The target is RDM1, or RAD52 motif-containing protein 1.

Target sequence: MAELISFVVPTQSDKVLLVWDLSAGPQAEDLSHSLSTVFSQFGLLYSVRVFPNAAVARPGFYAVIKFYSSRDAQRAQKACDGKPLFQTSPVKVRLSTRHKALRHRAFALNSSRCQELANYYFGFNGWSKRIIKMQELSGPEDGALPVPVQRQSLRFLCAVEVVLPSYGCRSPGVGVAEEPLHQQQEEGESSFLMKRKTAQKLVVQSALSDAFQKLAIVVLESGKVAVEYRPSAESIDPASEDLRGLIQVSCLPWDQSSQREEECLSDFSLEEEEPKL

Starting binder sequence: GLAELIIRQLEGVNLNDGPFRQILEVLIEAAAAYQNGELSKEETDRVLEKAADVLDRVEDDDDEEAFFSIPVVADSLKERGLNAEIVERFWN

Modelled complex:
């Protein structure tokens, strides 16, 4: 039976392990590292979170470990439950039982996580990404007048494409990002350039995540990997003539910034925020 | 007695304002009382069973840490001789 792995945060109970009876000697950070080392042998981990036991329980810790693959989580549970692992006393491992009250939904993975997942299943050289279009968006109304002295925000639209050549698969993604400008703390040209770089990074990250949302990894019983492409019915094509008619491009005193924007795009490997789950 | 007071606390849990945390805190109180000899095994089993009943009625809470702490506390009580079937309810 094949397993389908989507590019979302794994919140399904069959992907989440509770590990307890962890000894108090190590610090939580040391336990997190040790658990990551042991449990990554079974598959790619989304997270390892270590918590101290409640005061009335024995001194020690428990951990919540999230896998992308339910099969990997099940194998890990069976292999590790009742084993000492990296400590002298055995640990207990159980698949989580998700309570109906926890309102976790399938959140899209950020672009860094999407790329990590793609690297793991398709291989580092098994896929690529490219930027099709990057465009600064103007204010909604003012194409005929000079750009205002102070802008409320910087906004960008980006179109990217994720390419899986061995599968003949291409997945487009589109993102829009906005970075507010602080009128009361007008900074020099350096601060504006940093905010511009931030908005450009955010829009590429958003577009990449969108591209991966249309893909699913198919893991066959043999261990062979395939891909499924399911495009969104409501995707917007930013190269469309209709979209170009709706988007105003503003020119700032940074016409050479468009050339520098291309240089800034090389910094897309910066760390992204995680959803709180 | 103390058991009945704790059970009334569980009956008074506000299901709309952090019920996982409230249940966890009552379980910690019950566990401490049992460790101190202030509750018998039978009284503590009754408290645990009531806590499991209240937990089943929770419809809306996002306190994941409190939720995962609850079965760890319950498991620690099983090691002290409390009813395994009642403790198992906290894993559902």
């Amino acid at each position: 039976m094949a397993e389908l792995i989507s590019f979302v945060v794994p919140t399904q109970s069959d992907k989440v392990l509770l590990v307890w009876d962890l000894s108090a000697g190590p610090q939580a950070e040391d336990l997190s590292h040790s658990l990551s080392t042991v449990f990554s042998q079974f598959g790619l981990l989304y997270s390892v979170r270590v918590f101290p036991n409640a005061a009335v329980a024995r001194p020690g810790f428990y951990a919540v470990i999230k896998f992308y693959s339910s099969r990997d989580a099940q194998r890990a549970q069976k292999a590790c439950d009742g084993k000492p692992l990296f400590q002298t006393s055995p640990v207990k491992v159980r698949l989580s039982t998700r309570h109906k009250a926890l309102r976790h939904r399938a959140f899209a993975l950020n672009s860094s996580r999407c790329q990590e997942l793609a690297n793991y299943y398709f291989g580092f050289n098994g896929w690529s990404k490219r930027i099709i279009k990057m465009q600064e968006l103007s204010g909604p109304e003012d194409g005929a007048l000079p750009v205002p002295v102070q802008r409320q925000s910087l906004r960008f639209l980006c179109a990217v494409e994720v390419v899986l050549p061995s599968y003949g698969c291409r997945s487009p993604g589109v993102g829009v990002a906005e970075e507010p400008l602080h009128q009361q703390q007008e900074e020099g040209e350096s601060s504006f350039l940093m905010k511009r770089k931030t908005a450009q990074k955010l829009v590429v990250q958003s577009a990449l995540s969108d591209a991966f949302q249309k893909l699913a990894i198919v893991v066959l019983e043999s261990g062979k990997v395939a891909v499924e492409y399911r495009p969104s019915a409501e995707s917007i094509d930013p190269a469309s003539e209709d979209l170009r008619g709706l988007i105003q491009v503003s020119c700032l005193p940074w016409d050479q910034s468009s050339q520098r924007e291309e240089e800034c795009l090389s910094d897309f490997s910066l760390e992204e925020e995680e959803p709180k789950l | 007695g103390l058991a009945e007071l704790i059970i009334r606390q569980l009956e008074g849990v506000n299901l709309n304002d952090g019920p996982f945390r409230q249940i966890l805190e009552v379980l910690i109180e019950a566990a401490a009382a049992y460790q101190n000899g202030e509750l018998s095994k039978e009284e503590t089993d009754r408290v645990l069973e009531k806590a499991a009943d209240v937990l089943d009625r929770v419809e809306d809470d996002d306190d994941e840490e409190a939720f995962f702490s609850i079965p760890v506390v319950a498991d620690s009580l099983k090691e002290r001789g409390l009813n395994a079937e009642i403790v198992e309810r906290f894993w559902n």

Every structure and binding effect described here is computed, and none is measured.

The first round makes the substitution E79K in helix 4 of the binder, and predicted affinity is higher. The original glutamate forms salt bridges with target R58 and K92 but lies close to the like charge of target D21. Lysine reverses the arrangement, pairing with D21 while sitting near K92. Elsewhere, binder E59 comes into contact with target K100. Complementing D21 appears to be worth more than the two bridges given up, and this design becomes the running best.

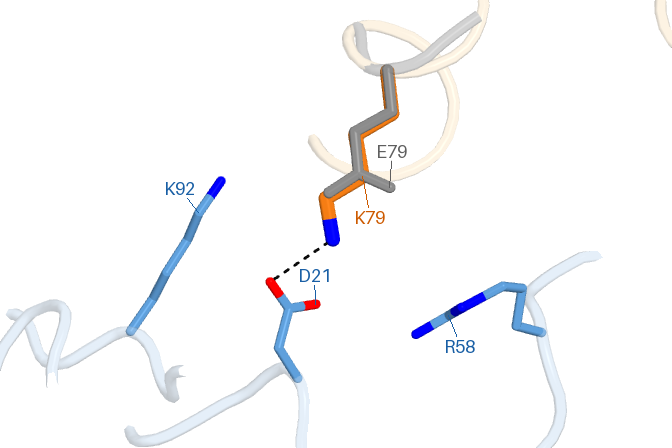
E79K beside target D21, R58 and K92, with the old side chain in gray, the new one in orange and target residues in blue. Throughout, dashed lines are the polar contacts of just the one model drawn; the text goes by what most predictions agree on, which may be fewer bonds.

Round 2 combines A3P in helix 1 with F20Y and V26I in helix 2. Computed binding goes up. Positions 3 and 26 make no lasting contact with the target before or after. Binder F20 rests against target H99, A101 and L102, whereas the more polar tyrosine keeps only A101. Binder L55 and V58 also release H99, and binder F67 gains target R98. The contacts along this target loop are rearranged, but no single substitution can be credited. All three are carried forward.

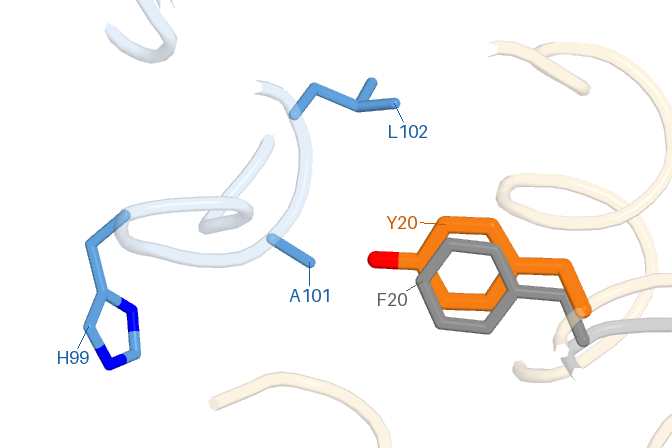
F20Y with target H99, A101 and L102.

N92K, at the binder's C-terminus, leaves predicted affinity about the same in round 3. The asparagine only grazes target T97, and the lysine only grazes target R98. Neither forms a firm interaction, which may be why the added charge matters so little. The running best keeps N92.

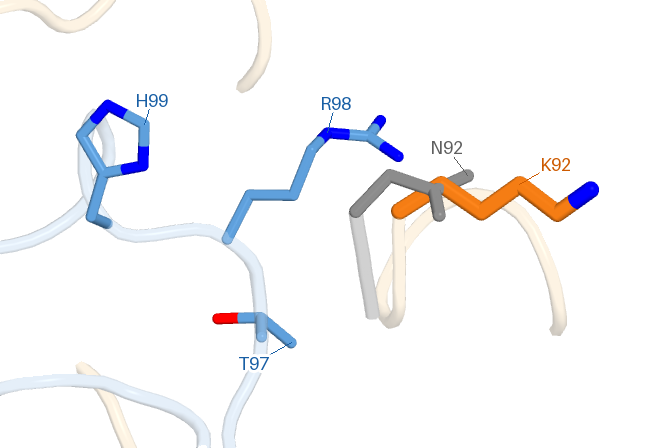
N92K near target T97, R98 and H99.

Round 4 reverses a charge in helix 4 with E65R, and computed binding is essentially unchanged. Both residues lie against target F51 and make a backbone hydrogen bond with target Y62. Those contacts probably rely on the main chain and the aliphatic stem that glutamate and arginine share, leaving the charged tip free to vary. The substitution is not kept.

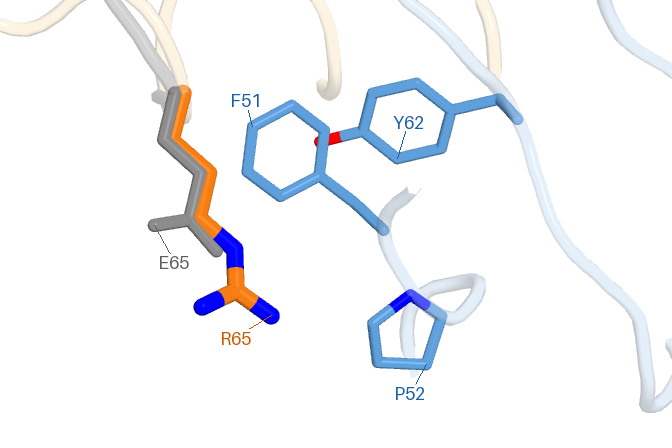
E65R with target F51, P52 and Y62.

Round 5 brings together V58N in a loop, F68I in helix 4 and E88Q in helix 5. Predicted affinity is far lower. In the running best, V58 merely brushes target A101, but F68 covers target V16, L18, V64 and S96, and E88 forms a salt bridge with target R94. The variant cannot be placed reliably on the target, so its contacts are unknown. Removing the aromatic ring and neutralizing the acid are both plausible causes. All three substitutions are discarded.

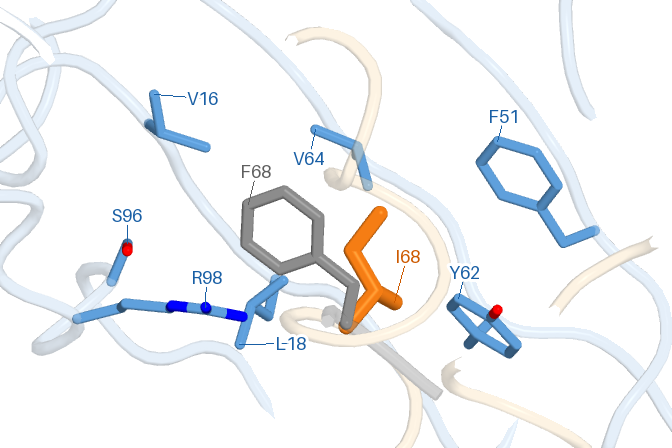
F68I with target V16, L18, F51, Y62, V64, S96 and R98.

With F68W alone, in round 6, computed binding goes down. Tryptophan keeps the phenylalanine's partners and also reaches target Y62. Its neighbors adjust, however: binder S69 exchanges packing against Y62 for a hydrogen bond, and binder V72 loses target L18. The larger ring may disturb the way helix 4 lies on the target's strands. F68 stays.

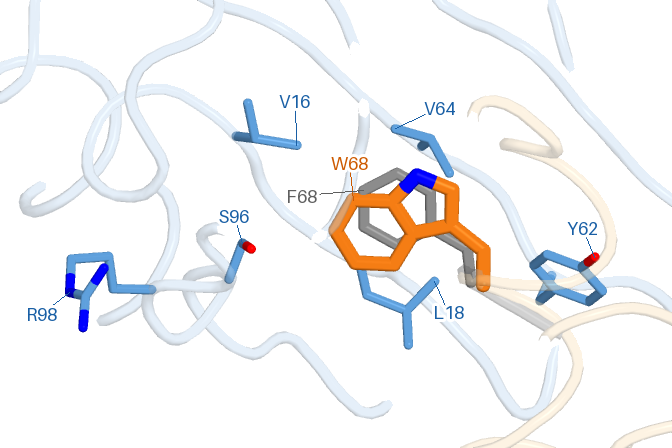
F68W among target V16, L18, Y62, V64, S96 and R98.

In round 7, the loop substitution D60M joins E65V and N92Y, and predicted affinity is much lower. Position 60 loses its faint contact with target A101 and R103, and position 65 loses target F51 and Y62, while position 92 still only skims target T97. The whole binder shifts, separating its Y20 from target A101, its E64 from target R49 and its F68 from target L18. The shift cannot be traced to one substitution, and none is retained.

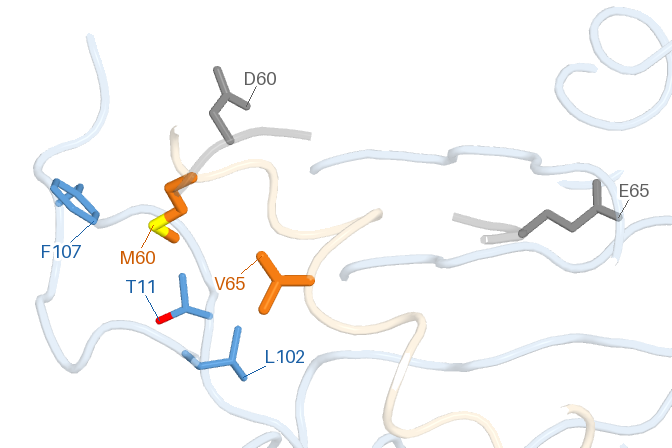
E65V and D60M, with the old binder laid onto the new pose and target T11, L102 and F107 drawn.

Round 8 places P71L in helix 4. Computed binding goes up. Proline scarcely reaches target L18, whereas leucine packs against it. Binder F68 also gains target Y62 and binder V73 gains target V56, although binder Y20 leaves target A101. Leucine offers more nonpolar surface and restores the backbone NH that proline lacks, so both closer packing and a more regular helix may contribute. L71 joins the running best.

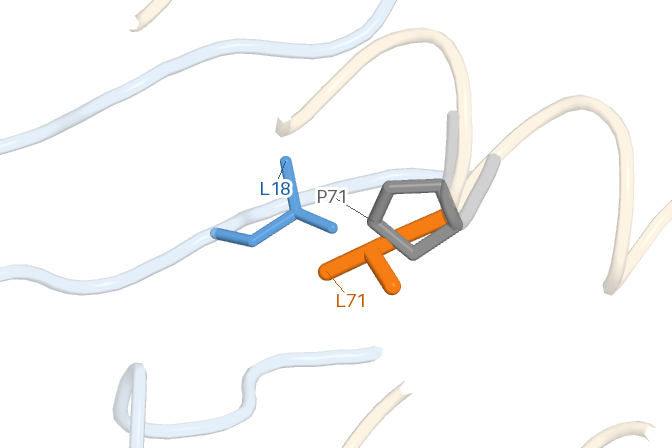
P71L next to target L18.

Predicted affinity is lower after R89N, the helix 5 substitution of round 9. The arginine has only a glancing contact with target R98, and the asparagine has no steady partner. Binder Y20 gains target H99 and A101, and binder W91 gains packing with target T97. Against this, binder D56 and F67 lose R98, and binder E64 loses its salt bridge to target R49. The cost seems indirect, perhaps reflecting asparagine's weaker preference for helices. R89 remains.

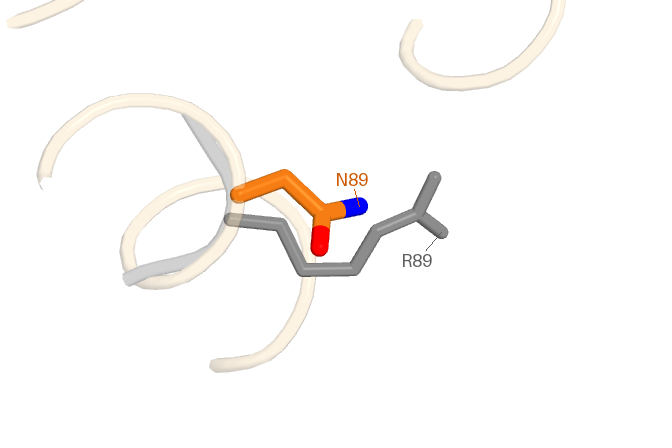
R89N, with no target residue close enough to be drawn.

Round 10 introduces S76P into helix 4, and computed binding goes down sharply. Serine sits against target A57, a contact that proline does not hold. Binder F68 also loses target V16, and binder D56 and F67 lose target R98, while new contacts form around target H99 and A101. Proline probably distorts the helix that supplies much of the interface. The running best stands.

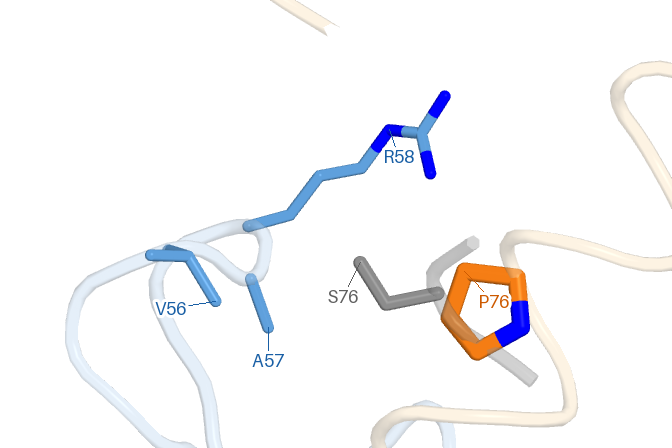
S76P beside target V56, A57 and R58.

Round 11 combines I28L in helix 2 with F68L and V73N in helix 4. Predicted affinity is far lower. Positions 28 and 73 both let go of target V56, and binder Q35 loses its hydrogen bond to that residue's backbone. Leucine at 68 retains only target L18 and V64. Nonpolar packing thus thins in two places at once, and new contacts, including a salt bridge from binder E65 to target R49, apparently cannot compensate. The set is dropped.

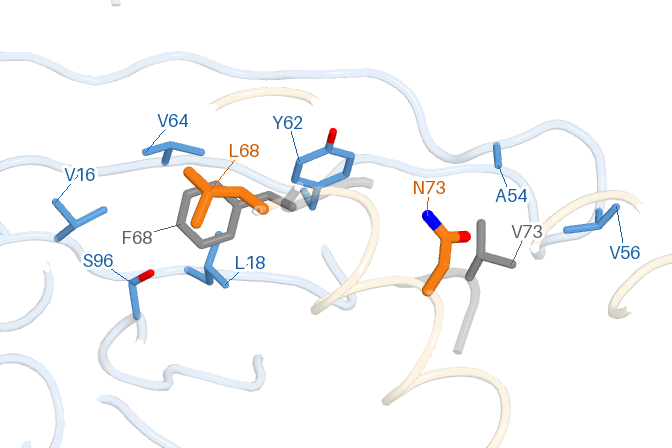
F68L and V73N with target V16, L18, A54, V56, Y62, V64 and S96.

E64Y and E65V in helix 4 accompany F90I in helix 5 in round 12, and computed binding goes down steeply. Tyrosine cannot reproduce the salt bridges from binder E64 to target R49 and K66, and it only brushes target A101 and H104. Position 90 loses its backbone hydrogen bond to target R98. Here valine at 65 preserves the contacts with target F51 and Y62, so suspicion falls more on the other two substitutions, though neither is isolated. Nothing is carried forward.

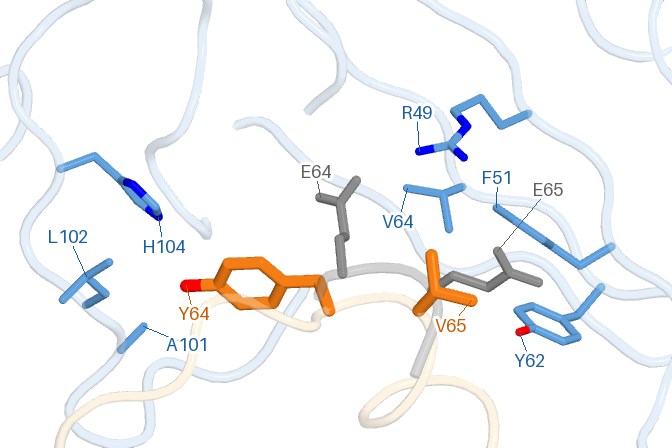
E64Y and E65V with target R49, F51, Y62, V64, A101, L102 and H104.

For round 13, with Y20H, F68L and R80E, predicted affinity is lower. Position 20 loses a marginal contact with target K100, and position 80, in helix 4, remains at the fringe of target V56. Leucine at 68 reaches only target L18 and Y62. Binder L71 also loses L18, and binder D75 loses its hydrogen bond to target W20, although binder E64, E65 and F67 gain packing on the strands. Helix 4 seems to resettle around the smaller side chain. The running best is unchanged.

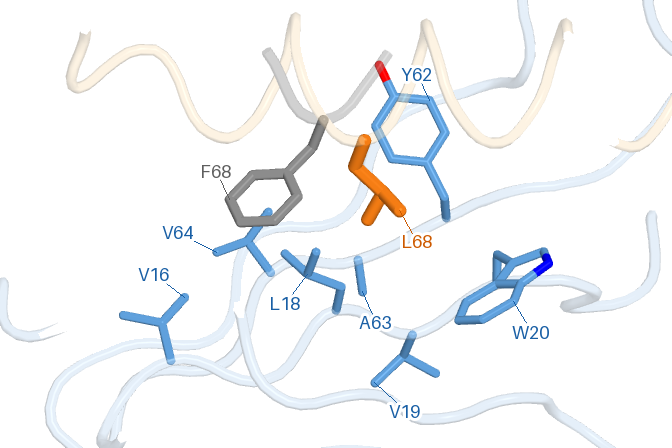
F68L with target V16, L18, V19, W20, Y62, A63 and V64.

Round 14 makes I28M and A31F in helix 2 together with E88R. Computed binding goes down by a wide margin. Methionine keeps the contacts with target A54 and V56, and phenylalanine still meets V56, but arginine abolishes the salt bridge to target R94. Binder S76 also parts from target A57, and binder D56 from target R98. The charge reversal is a likely contributor, though added bulk at position 31 could matter too. None of the three is kept.

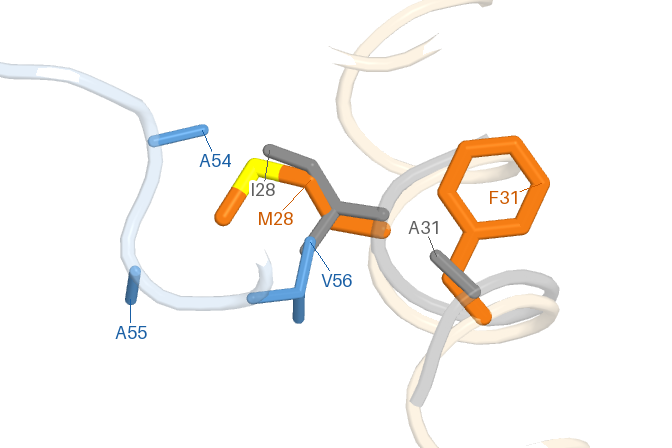
I28M and A31F against target A54, A55 and V56.

V58I, D75S and W91F leave predicted affinity roughly level in round 15. Position 58 stays at the edge of target K100. Serine at 75 preserves both the hydrogen bond and the packing with target W20, while removing a negative charge near target D21. In helix 5, phenylalanine at 91 holds target W20 and R94 but gives up target L18 and a backbone hydrogen bond to target T97. Gains and losses may cancel, or each may be small. The running best is retained.

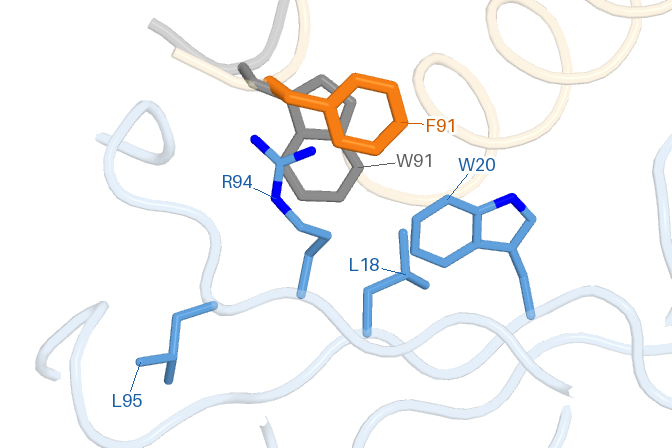
W91F with target L18, W20, R94 and L95.

Round 16 makes F68L by itself, and predicted affinity is far lower. Leucine keeps target L18 and V64 but loses V16, Y62 and S96. Binder E65 and S69 also lose their contacts with Y62, and binder E64 its bridge to target R49. Hydrophobicity alone thus appears insufficient without the breadth of the ring. This substitution could account for much of the loss in round 11, although the contacts do not clearly explain the milder loss in round 13. F68 is kept.

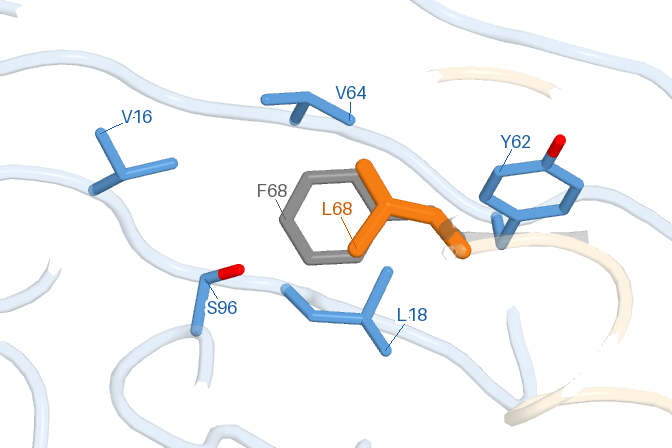
F68L among target V16, L18, Y62, V64 and S96.

In round 17, D60I, S69W and N92S are made together, and computed binding goes down heavily. In the running best, D60 has no steady partner and N92 makes only light contacts, whereas S69, in helix 4, lies directly against target Y62. Tryptophan may be too large for that space, but the variant has no dependable pose in which to check this. All three are set aside.

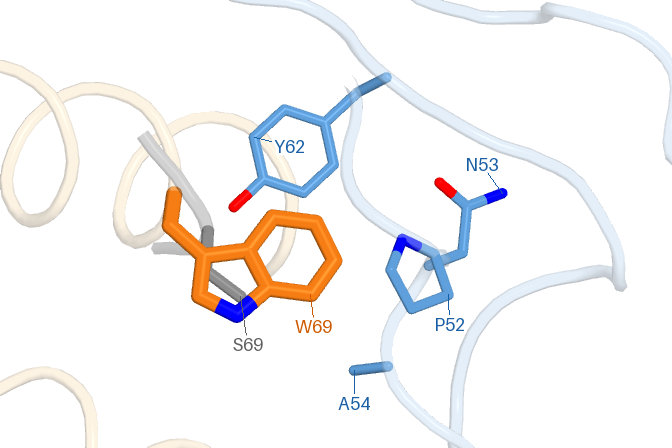
S69W with target P52, N53, A54 and Y62.

The best design overall is the one from round 8, carrying A3P, F20Y, V26I, P71L and E79K. Its predicted affinity is far higher than that of the starting binder, and its interface is modelled with confidence.

Final binder sequence: GLPELIIRQLEGVNLNDGPYRQILEILIEAAAAYQNGELSKEETDRVLEKAADVLDRVEDDDDEEAFFSILVVADSLKKRGLNAEIVERFWN

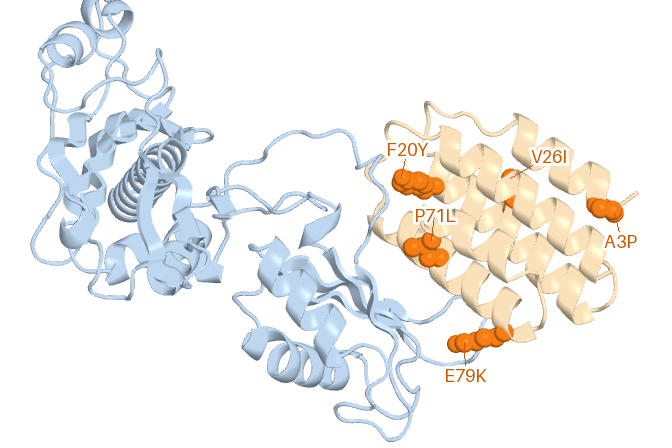
The final complex, with the target in pale blue, the binder in pale orange and side chains that differ from the start as orange spheres.

The predictions favor a binder that lays a regular helix 4 across the target's strands. At its center, position 68 prefers phenylalanine, spanning target V16, L18, Y62, V64 and S96; predicted affinity is lower with tryptophan and far lower with leucine. Leucine at 71 extends the packing on target L18, and small serines at 69 and 76 fit against target Y62 and A57. Binder I28, A31 and V73 give target V56 a nonpolar surround. Target W20 is met by an aromatic ring at 91 and a hydrogen-bonding side chain at 75, a pair that tolerates some joint variation.

Around this core, the predictions favor complementary charges: lysine at 79 for target D21 and, on the less direct evidence of combined substitutions, glutamate at 64 for target R49 and K66 and at 88 for target R94. Position 65 accepts a long side chain of either charge, and position 92 accepts lysine, while position 89 prefers arginine to asparagine despite its slight contact. The changes to avoid are proline at 71 or 76, a larger or smaller side chain at 68 and, more tentatively, bulk at 69, loss of the acids at 64 and 88, and thinner packing around target V56.